# Side-chain changes in a minibinder against a tetrahydropyridine-dicarboxylate acetyltransferase

The target was 2,3,4,5-tetrahydropyridine-2,6-dicarboxylate N-acetyltransferase from Planctomycetota, or possibly one domain of it. The site consisted mostly of loops, with hydrophobic side chains, exposed glycines and several charged residues.

Target sequence: MSFSRLLWKFAEIKRLSFARIRSKWFAVCGAAVGAKCLFGCKSRIDRPWTTKFGTRCVLEPDVWFDVVSDDAEIVVGDHVFIGRGTHLLISDGVSIGDHCLIGDGVVISDHKHNTFSGELIDGQGCSSDRITIGDGVLLCVGSVILQGVHIGEGAIVGPGAVVSQDVKPGSIVGSPPARMLGMREGNV

Starting binder sequence (67 residues): DDDDFSRFVIFASLIRMMAKLIERGGDLAQARRLLKRLKEVFGHSGNPRMNKKLKAAEKRLDEAEKS

This is the structural model for those sequences.
């Protein structure tokens, strides 16, 4: 093994050690964190007392649990991987089952913005519906999960798909390829 | 065709995710589960590009499990 490869290996051990320390720090701040979790740098968990992690969860760098309510409930199972830059915007709650793989840049939002001028839906102060993600769900890069969606166990959500309806267990959902909608005029 | 392209894009994304599980010192059992799932969902397509990538991914996982 070359000296450069050895130095890189030591740097990797250091990175993993800090990832473990970050997981313990969030536990001190009130989150429930199971054994052997690894939280990447710049990970952020707002209102950490709202969040529970099982064992062996991995959060890559820049993952943001953007929790806007003290009474929200976020439950993450065992062996869950959350990719770089994924953003959870949560006011009511989300559950993520065991062995889920969540890609980079995924958005999970239980918060619905009211249309036009911020008017509220009758009888509600802020419109939100809990999200449930079953065991073994695969959320590919850039997918978006909207409020009130229930994703059945073992489902696969393709890259860039926006999920606004429930997904049956074991199913594969995706978005269509890009298509041309028109051309801008004026070119020569 | 469009369905074949869309399925390949999903497959490629999942292969990349498997690579991250192996590289990050993640749960190799979870990577093995993902590989098994990829074979079940995509391994019967007859697509030589997918089959080649599946073989390469399995070899990489086998090597990681030995160390």
């Amino acid at each position: 093994m070359s000296f450069s490869r050895l130095l890189w290996k030591f740097a990797e051990i250091k990175r993993l050690s800090f990832a473990r320390i970050r997981s313990k720090w969030f536990a001190v701040c009130g989150a429930a964190v199971g054994a052997k979790c690894l939280f990447g740098c710049k990970s952020r968990i707002d209102r950490p007392w709202t969040t529970k992690f099982g064992t062996r969860c991995v959060l890559e760098p820049d993952v943001w649990f953007d929790v806007v309510s003290d009474d929200a409930e976020i439950v993450v199972g065992d062996h869950v991987f959350i990719g770089r830059g994924t953003h959870l915007l949560i006011s009511d709650g989300v559950s993520i089952g065991d062995h889920c793989l969540i890609g980079d840049g995924v958005v999970i939002s239980d918060h619905k913005h009211n249309t036009f001028s911020g008017e509220l839906i009758d009888g509600q102060g802020c419109s939100s519906d809990r999200i449930t993600i079953g065991d073994g769900v695969l959320l590919c890069v850039g997918s978006v999960i909207l409020q009130g969606v229930h994703i059945g166990e073992g489902a696969i959500v393709g890259p860039g798909a926006v999920v606004s309806q429930d997904v049956k267990p074991g199913s594969i959902v995706g978005s269509p390829p890009a298509r041309m909608l028109g051309m801008r005029e004026g070119n020569v | 065709d469009d369905d074949d392209f869309s399925r390949f894009v999903i497959f490629a994304s999942l292969i990349r995710m498997m690579a991250k599980l192996i590289e990050r010192g993640g749960d190799l059992a979870q990577a093995r589960r993902l590989l098994k799932r990829l074979k079940e969902v995509f391994g019967h397509s007859g697509n030589p590009r997918m089959n080649k990538k599946l073989k390469a991914a399995e070899k990489r996982l086998d090597e990681a499990e030995k160390s």

Initially, binder Leu14, Met17 and Leu21 (helix 1) and Leu34 (helix 2) covered target Phe81, Leu101, Leu138, Cys140 and Ile156. All structures and outcomes were computed predictions, not experimental measurements. Each variant was made from and compared with the best design so far, termed the template.

## 1. A29E

Relative to the starting template, A29E was predicted to bind better. In helix 2, Ala29 had no stable contact, whereas Glu29 formed a salt bridge with target Arg56. Binder Arg24 also lost its proximity to the like-charged target Arg84. Either electrostatic effect could have helped in this background, and the change was kept.

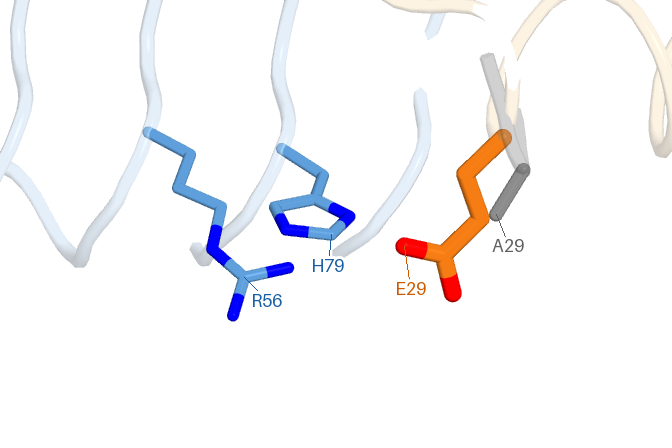
A29E near target Arg56 and His79, with the old side chain gray, the new one orange and target residues blue. Here and below, any dashes link polar atoms that lie close in one sampled model; the text counts only contacts that most of the models share.

## 2. V9T/R33E/R37A

V9T/R33E/R37A was expected to weaken binding greatly. In helix 2, Ala37 lost the arginine's hydrogen bonds to the backbone of target Gly136 and Gly154, while Glu33 hydrogen-bonded to target His99 in place of packing. In helix 1, Thr9 only grazed target Pro159, where valine had packed. Loss of backbone anchoring was a plausible cause, though not isolated. The template was retained.

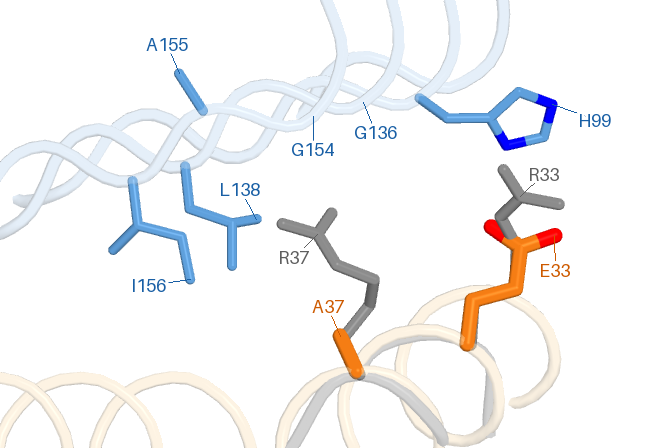
R37A and R33E near target His99, Gly136 and Gly154.

## 3. Q30F/R33Y

With Q30F/R33Y, modelled association was favored over the template. Phe30 gave up the glutamine's hydrogen bond to the target His79 backbone but extended its packing from His79 and Leu101 to His99 and Cys100. Tyr33, like the arginine, rested on target His99. Added aromatic burial may have outweighed the loss of helix 1 contacts with target Pro159 and Pro177. Both changes were carried forward.

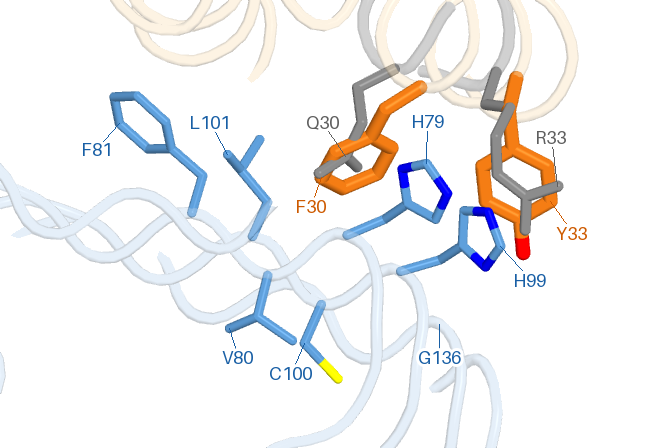
Q30F/R33Y near target His79, His99, Cys100 and Leu101.

## 4. S6E/D27Y

Once S6E/D27Y was introduced, the predicted interaction strengthened. In helix 2, Tyr27 exchanged the aspartate's hydrogen bond to target His79 for packing against Val58 and Phe81, and binder Phe30 also reached target Val58 and Val80. Position 6 in helix 1 only skimmed the target before and after. Better hydrophobic coverage was the likelier explanation, and both changes were kept.

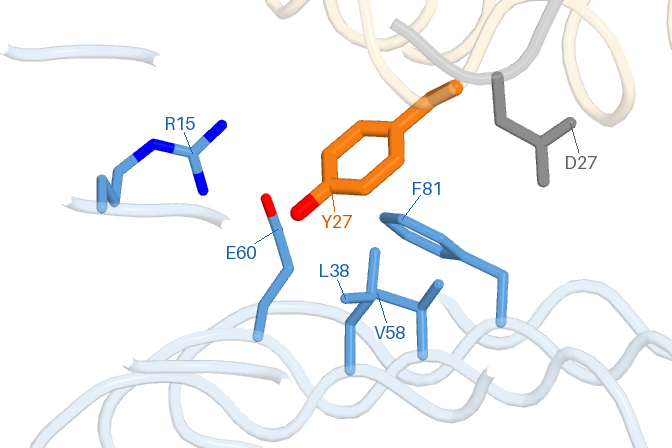
D27Y near target Val58, Glu60 and Phe81, with the old binder superposed on the new pose.

## 5. L38I

Relative to the template, L38I was predicted to bind about equally well. Neither side chain at this helix 2 position made a persistent target contact, consistent with a neutral exchange. Leu38 was retained.

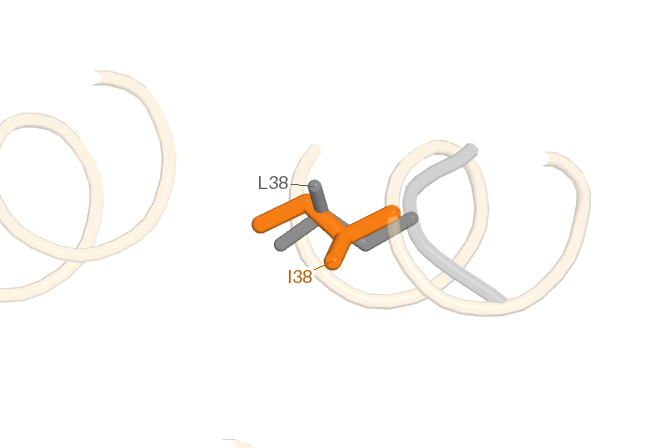
L38I, with no target residue close enough to be drawn.

## 6. R7W/L14W/R37L

R7W/L14W/R37L was expected to weaken binding sharply. The variant could not be placed reliably, so its contacts were unknown. In the template, Arg7 had brushed target Ile172, Leu14 had nestled among target Leu138, Cys140 and Ile156, and Arg37 had bonded to the target backbone. Tryptophan may have been too bulky at position 14, and a leucine side chain cannot donate hydrogen bonds. The variant was discarded.

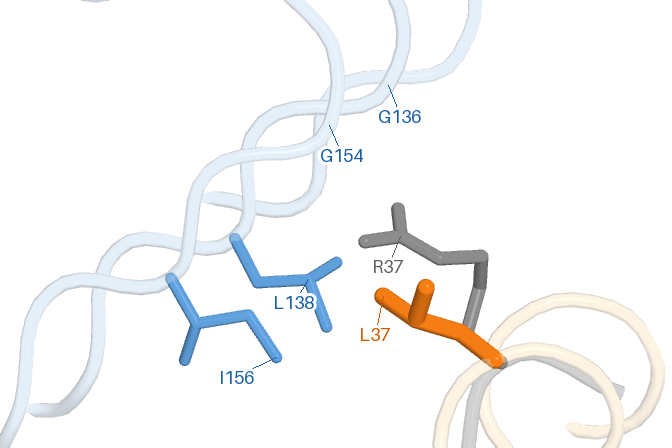
R37L superposed on the template's pose, near target Gly136, Leu138 and Gly154.

## 7. S13Y/F30W/Y33Q

With S13Y/F30W/Y33Q, computed association was strongly disfavored. Unlike phenylalanine, Trp30 reached target Arg56 and missed Val80 and Leu101, while Gln33 lost the tyrosine's packing on target His99. In helix 1, Tyr13 kept the serine's contacts with target Cys140 and Pro159 and added packing and a backbone hydrogen bond at Val141. A poorer fit of helix 2 may have outweighed these additions. The template stood.

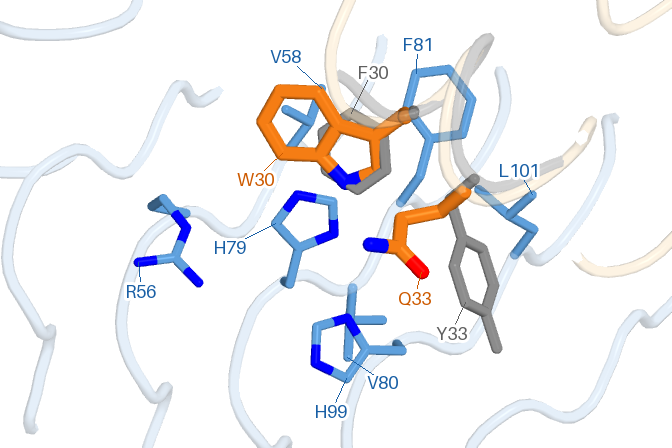
F30W and Y33Q near target Arg56, Val80, His99 and Leu101.

## 8. I10T/E29P/K53R

After I10T/E29P/K53R, the predicted interaction persisted essentially unaltered. Thr10 in helix 1 lay against target Gly158 as isoleucine had, and position 53 in helix 3 remained outside the interface. Pro29 lost the glutamate's bonds to target Arg56 and His79. These were apparently dispensable here, or were offset by new contacts from binder Gly25 to target Glu12 and binder Phe42 to target Ile172. The changes were not adopted.

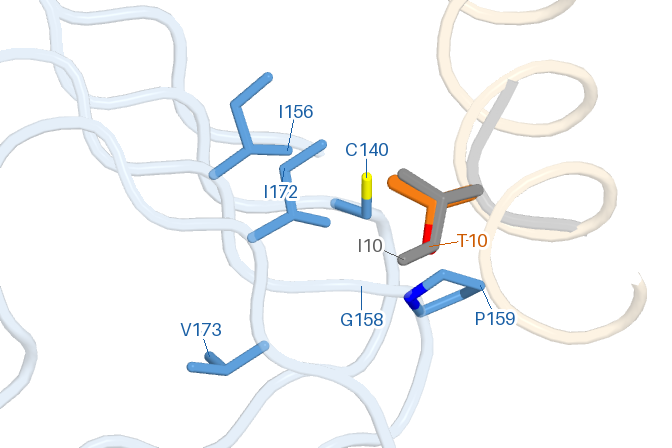
I10T near target Gly158, Pro159 and Ile172.

## 9. K20N/Y27M/R37M

Compared with the template, K20N/Y27M/R37M was predicted to bind far worse. Asn20 in helix 1 lost the lysine's salt bridge to target Asp104. Met27 preserved packing on target Val58 and Phe81, and Met37 on target Leu138, but the arginine's backbone hydrogen bonds disappeared. Packing alone seemingly could not make up for the polar losses, and the variant was dropped.

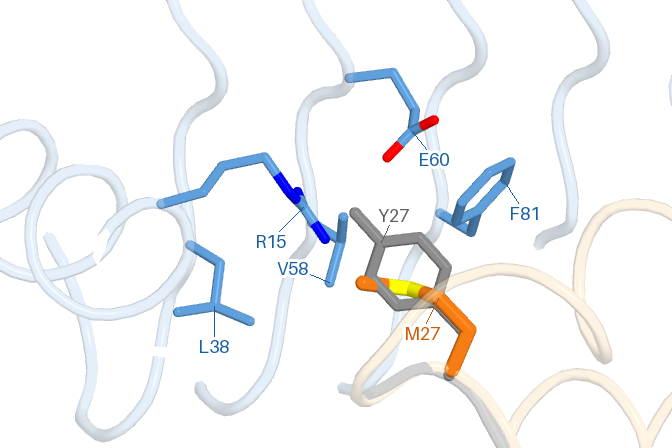
Y27M near target Val58, Glu60 and Phe81.

## 10. R24K/E29H

R24K/E29H was expected to leave binding about unchanged. In the binder loop, Arg24 had lain near target Arg15 and Arg84, and Lys24 remained near the latter. His29 lost the salt bridge to target Arg56 and only brushed His79. Reduced repulsion may have balanced this loss, or neither mattered much. The template was retained.

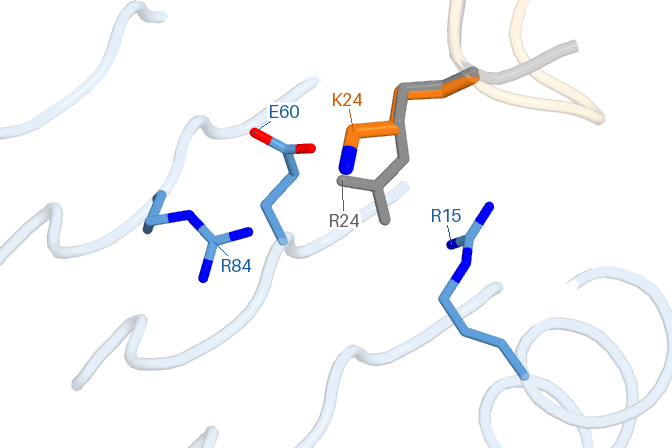
R24K near target Arg15, Glu60 and Arg84.

## 11. Y27F

For the binder carrying Y27F, modelled association was on par with the template. Both rings covered target Val58 and Phe81, suggesting that the hydroxyl contributed little in this background. Tyr27 was retained.

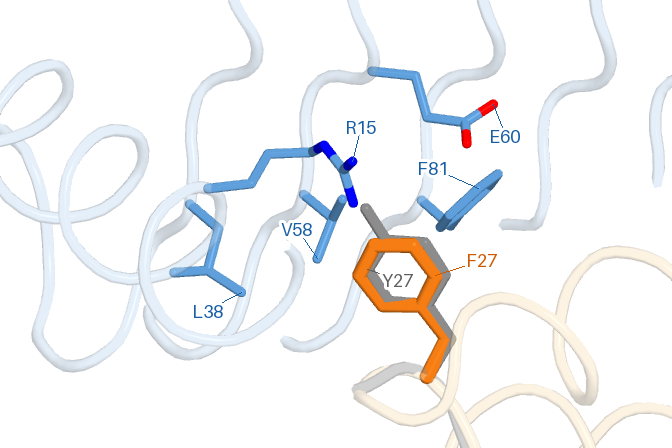
Y27F near target Val58, Glu60 and Phe81.

## 12. L14K/E29A

Once L14K/E29A was introduced, the predicted interaction weakened greatly, and no reliable binding geometry emerged. Other variants had lost the Glu29 bonds to target Arg56 and His79 without evident cost. The more probable cause was therefore the charge placed where Leu14 had met hydrophobic target Leu138, Cys140 and Ile156. Neither change was kept.

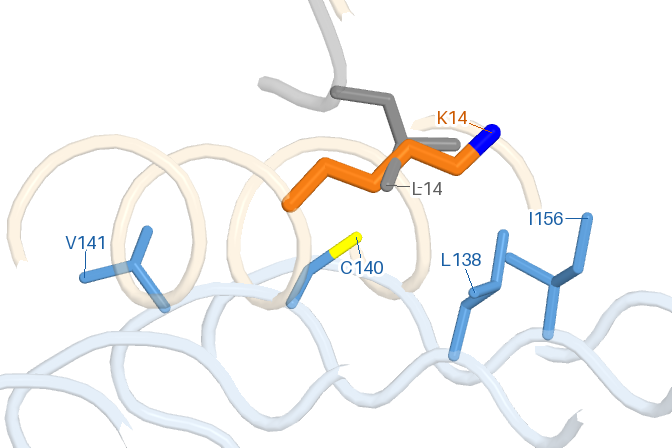
L14K superposed on the template's pose, near target Leu138, Cys140 and Ile156.

## 13. I10V/K20R

Relative to the template, I10V/K20R was predicted to bind similarly. Val10 kept the contact with target Gly158 and added Ile172. Arg20 preserved the salt bridge to target Asp104 but approached the like-charged Arg84. Both conservative changes appeared to maintain the original roles, and the template stood.

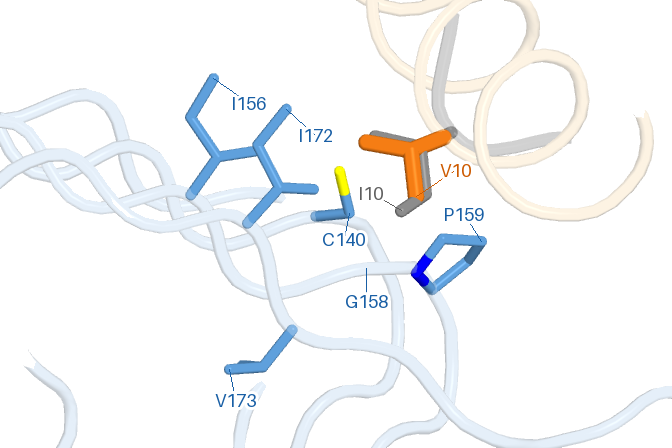
I10V near target Gly158 and Ile172.

## 14. F5E/I22V/G26E

F5E/I22V/G26E was expected to strengthen binding. None of the original residues had engaged the target steadily. Glu26, at the start of helix 2, formed a salt bridge with target Arg15 and packed against Leu16 and Leu38. Binder Arg24 also packed on target Arg15 and left the vicinity of Arg84. In helix 1, Glu5 merely grazed target Pro177 and Val22 made no lasting contact, leaving Glu26 the likeliest contributor, although untested alone. All three changes were kept.

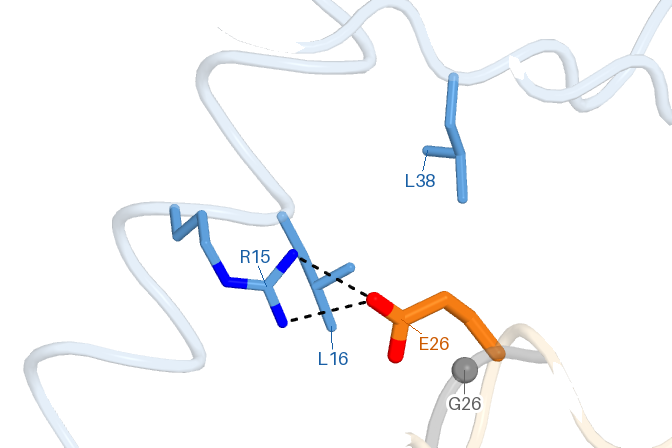
G26E near target Arg15, Leu16 and Leu38.

## 15. E6D/L34Q/R37M

With E6D/L34Q/R37M, computed association was heavily disfavored. Met37 lost the bonds to target Gly136 and Gly154 and the packing on Leu138. Gln34 still touched target Leu101 but brought a polar amide to a hydrophobic contact. The shorter Asp6 lost the packing that Glu6 by then made on target Pro176 and Pro177. Each could have contributed, and the variant was discarded.

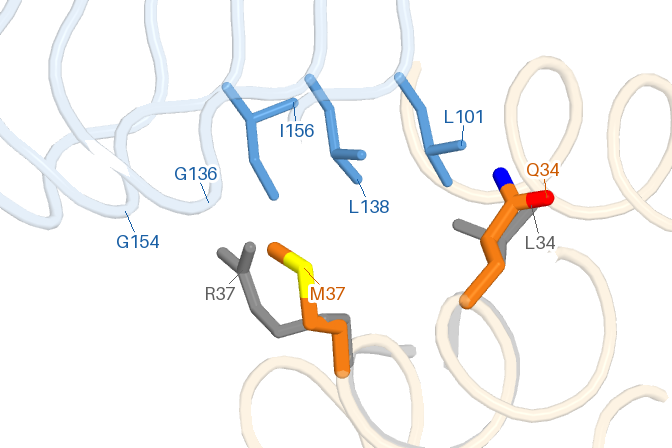
R37M and L34Q near target Leu101, Gly136, Leu138 and Gly154.

## 16. Y27R/F30D

After Y27R/F30D, the predicted interaction weakened sharply. Arg27 stayed on target Val58 and bonded to the backbone of Arg56 and His79, but lost the tyrosine's contacts with Glu60 and Phe81. Of the phenylalanine's target partners, Asp30 kept only Leu101. Replacing rings with charges over a hydrophobic patch was probably costly, and the template was retained.

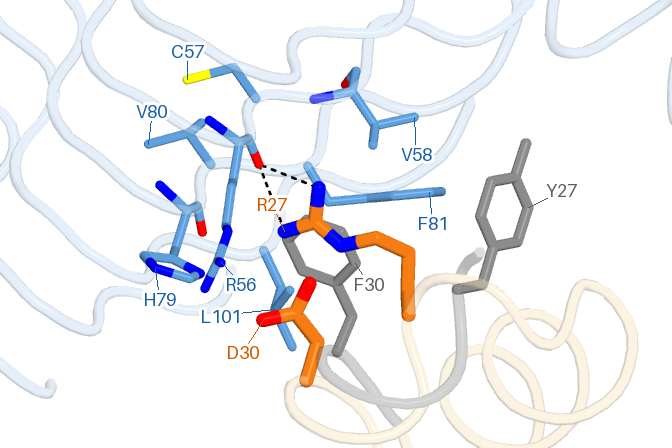
Y27R/F30D near target Val58, His79, Phe81 and Leu101.

## Final design and preferences of the site

Variant 14 was the best overall, carrying F5E/S6E/I22V/G26E/D27Y/A29E/Q30F/R33Y. It was predicted to bind far better than the starting design, with a confidently modelled interface.

Final binder sequence: DDDDEERFVIFASLIRMMAKLVERGEYLEFARYLLKRLKEVFGHSGNPRMNKKLKAAEKRLDEAEKS

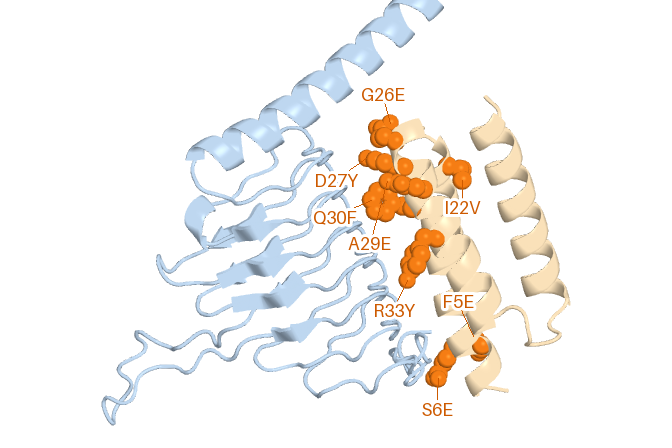
The final complex, with the target pale blue, the binder pale orange and side chains differing from the start as orange spheres.

The predictions favored a hydrophobic center, with binder Leu14 on target Leu138, Cys140 and Ile156, and binder Met17, Leu21 and Leu34 over target Leu101 and Phe81. Aromatic binder residues extended it: tyrosine or phenylalanine at position 27 and phenylalanine at 30 over target Val58 and Phe81, and tyrosine at 33 against target His99.

The favored polar contacts joined binder Arg37 to the backbone of target Gly136 and Gly154, binder lysine or arginine at 20 to target Asp104, and binder Glu26 to target Arg15. Binder Glu29 helped early but was later replaceable, and positions 10, 24, 38 and 53 tolerated the modest changes tried.

The predictions disfavored variants that removed binder Arg37 or the positive charge at 20, put charge or bulk at 14 or 30, or made the hydrophobic contacts polar. Because those variants all combined changes, the cost at each position remained an inference.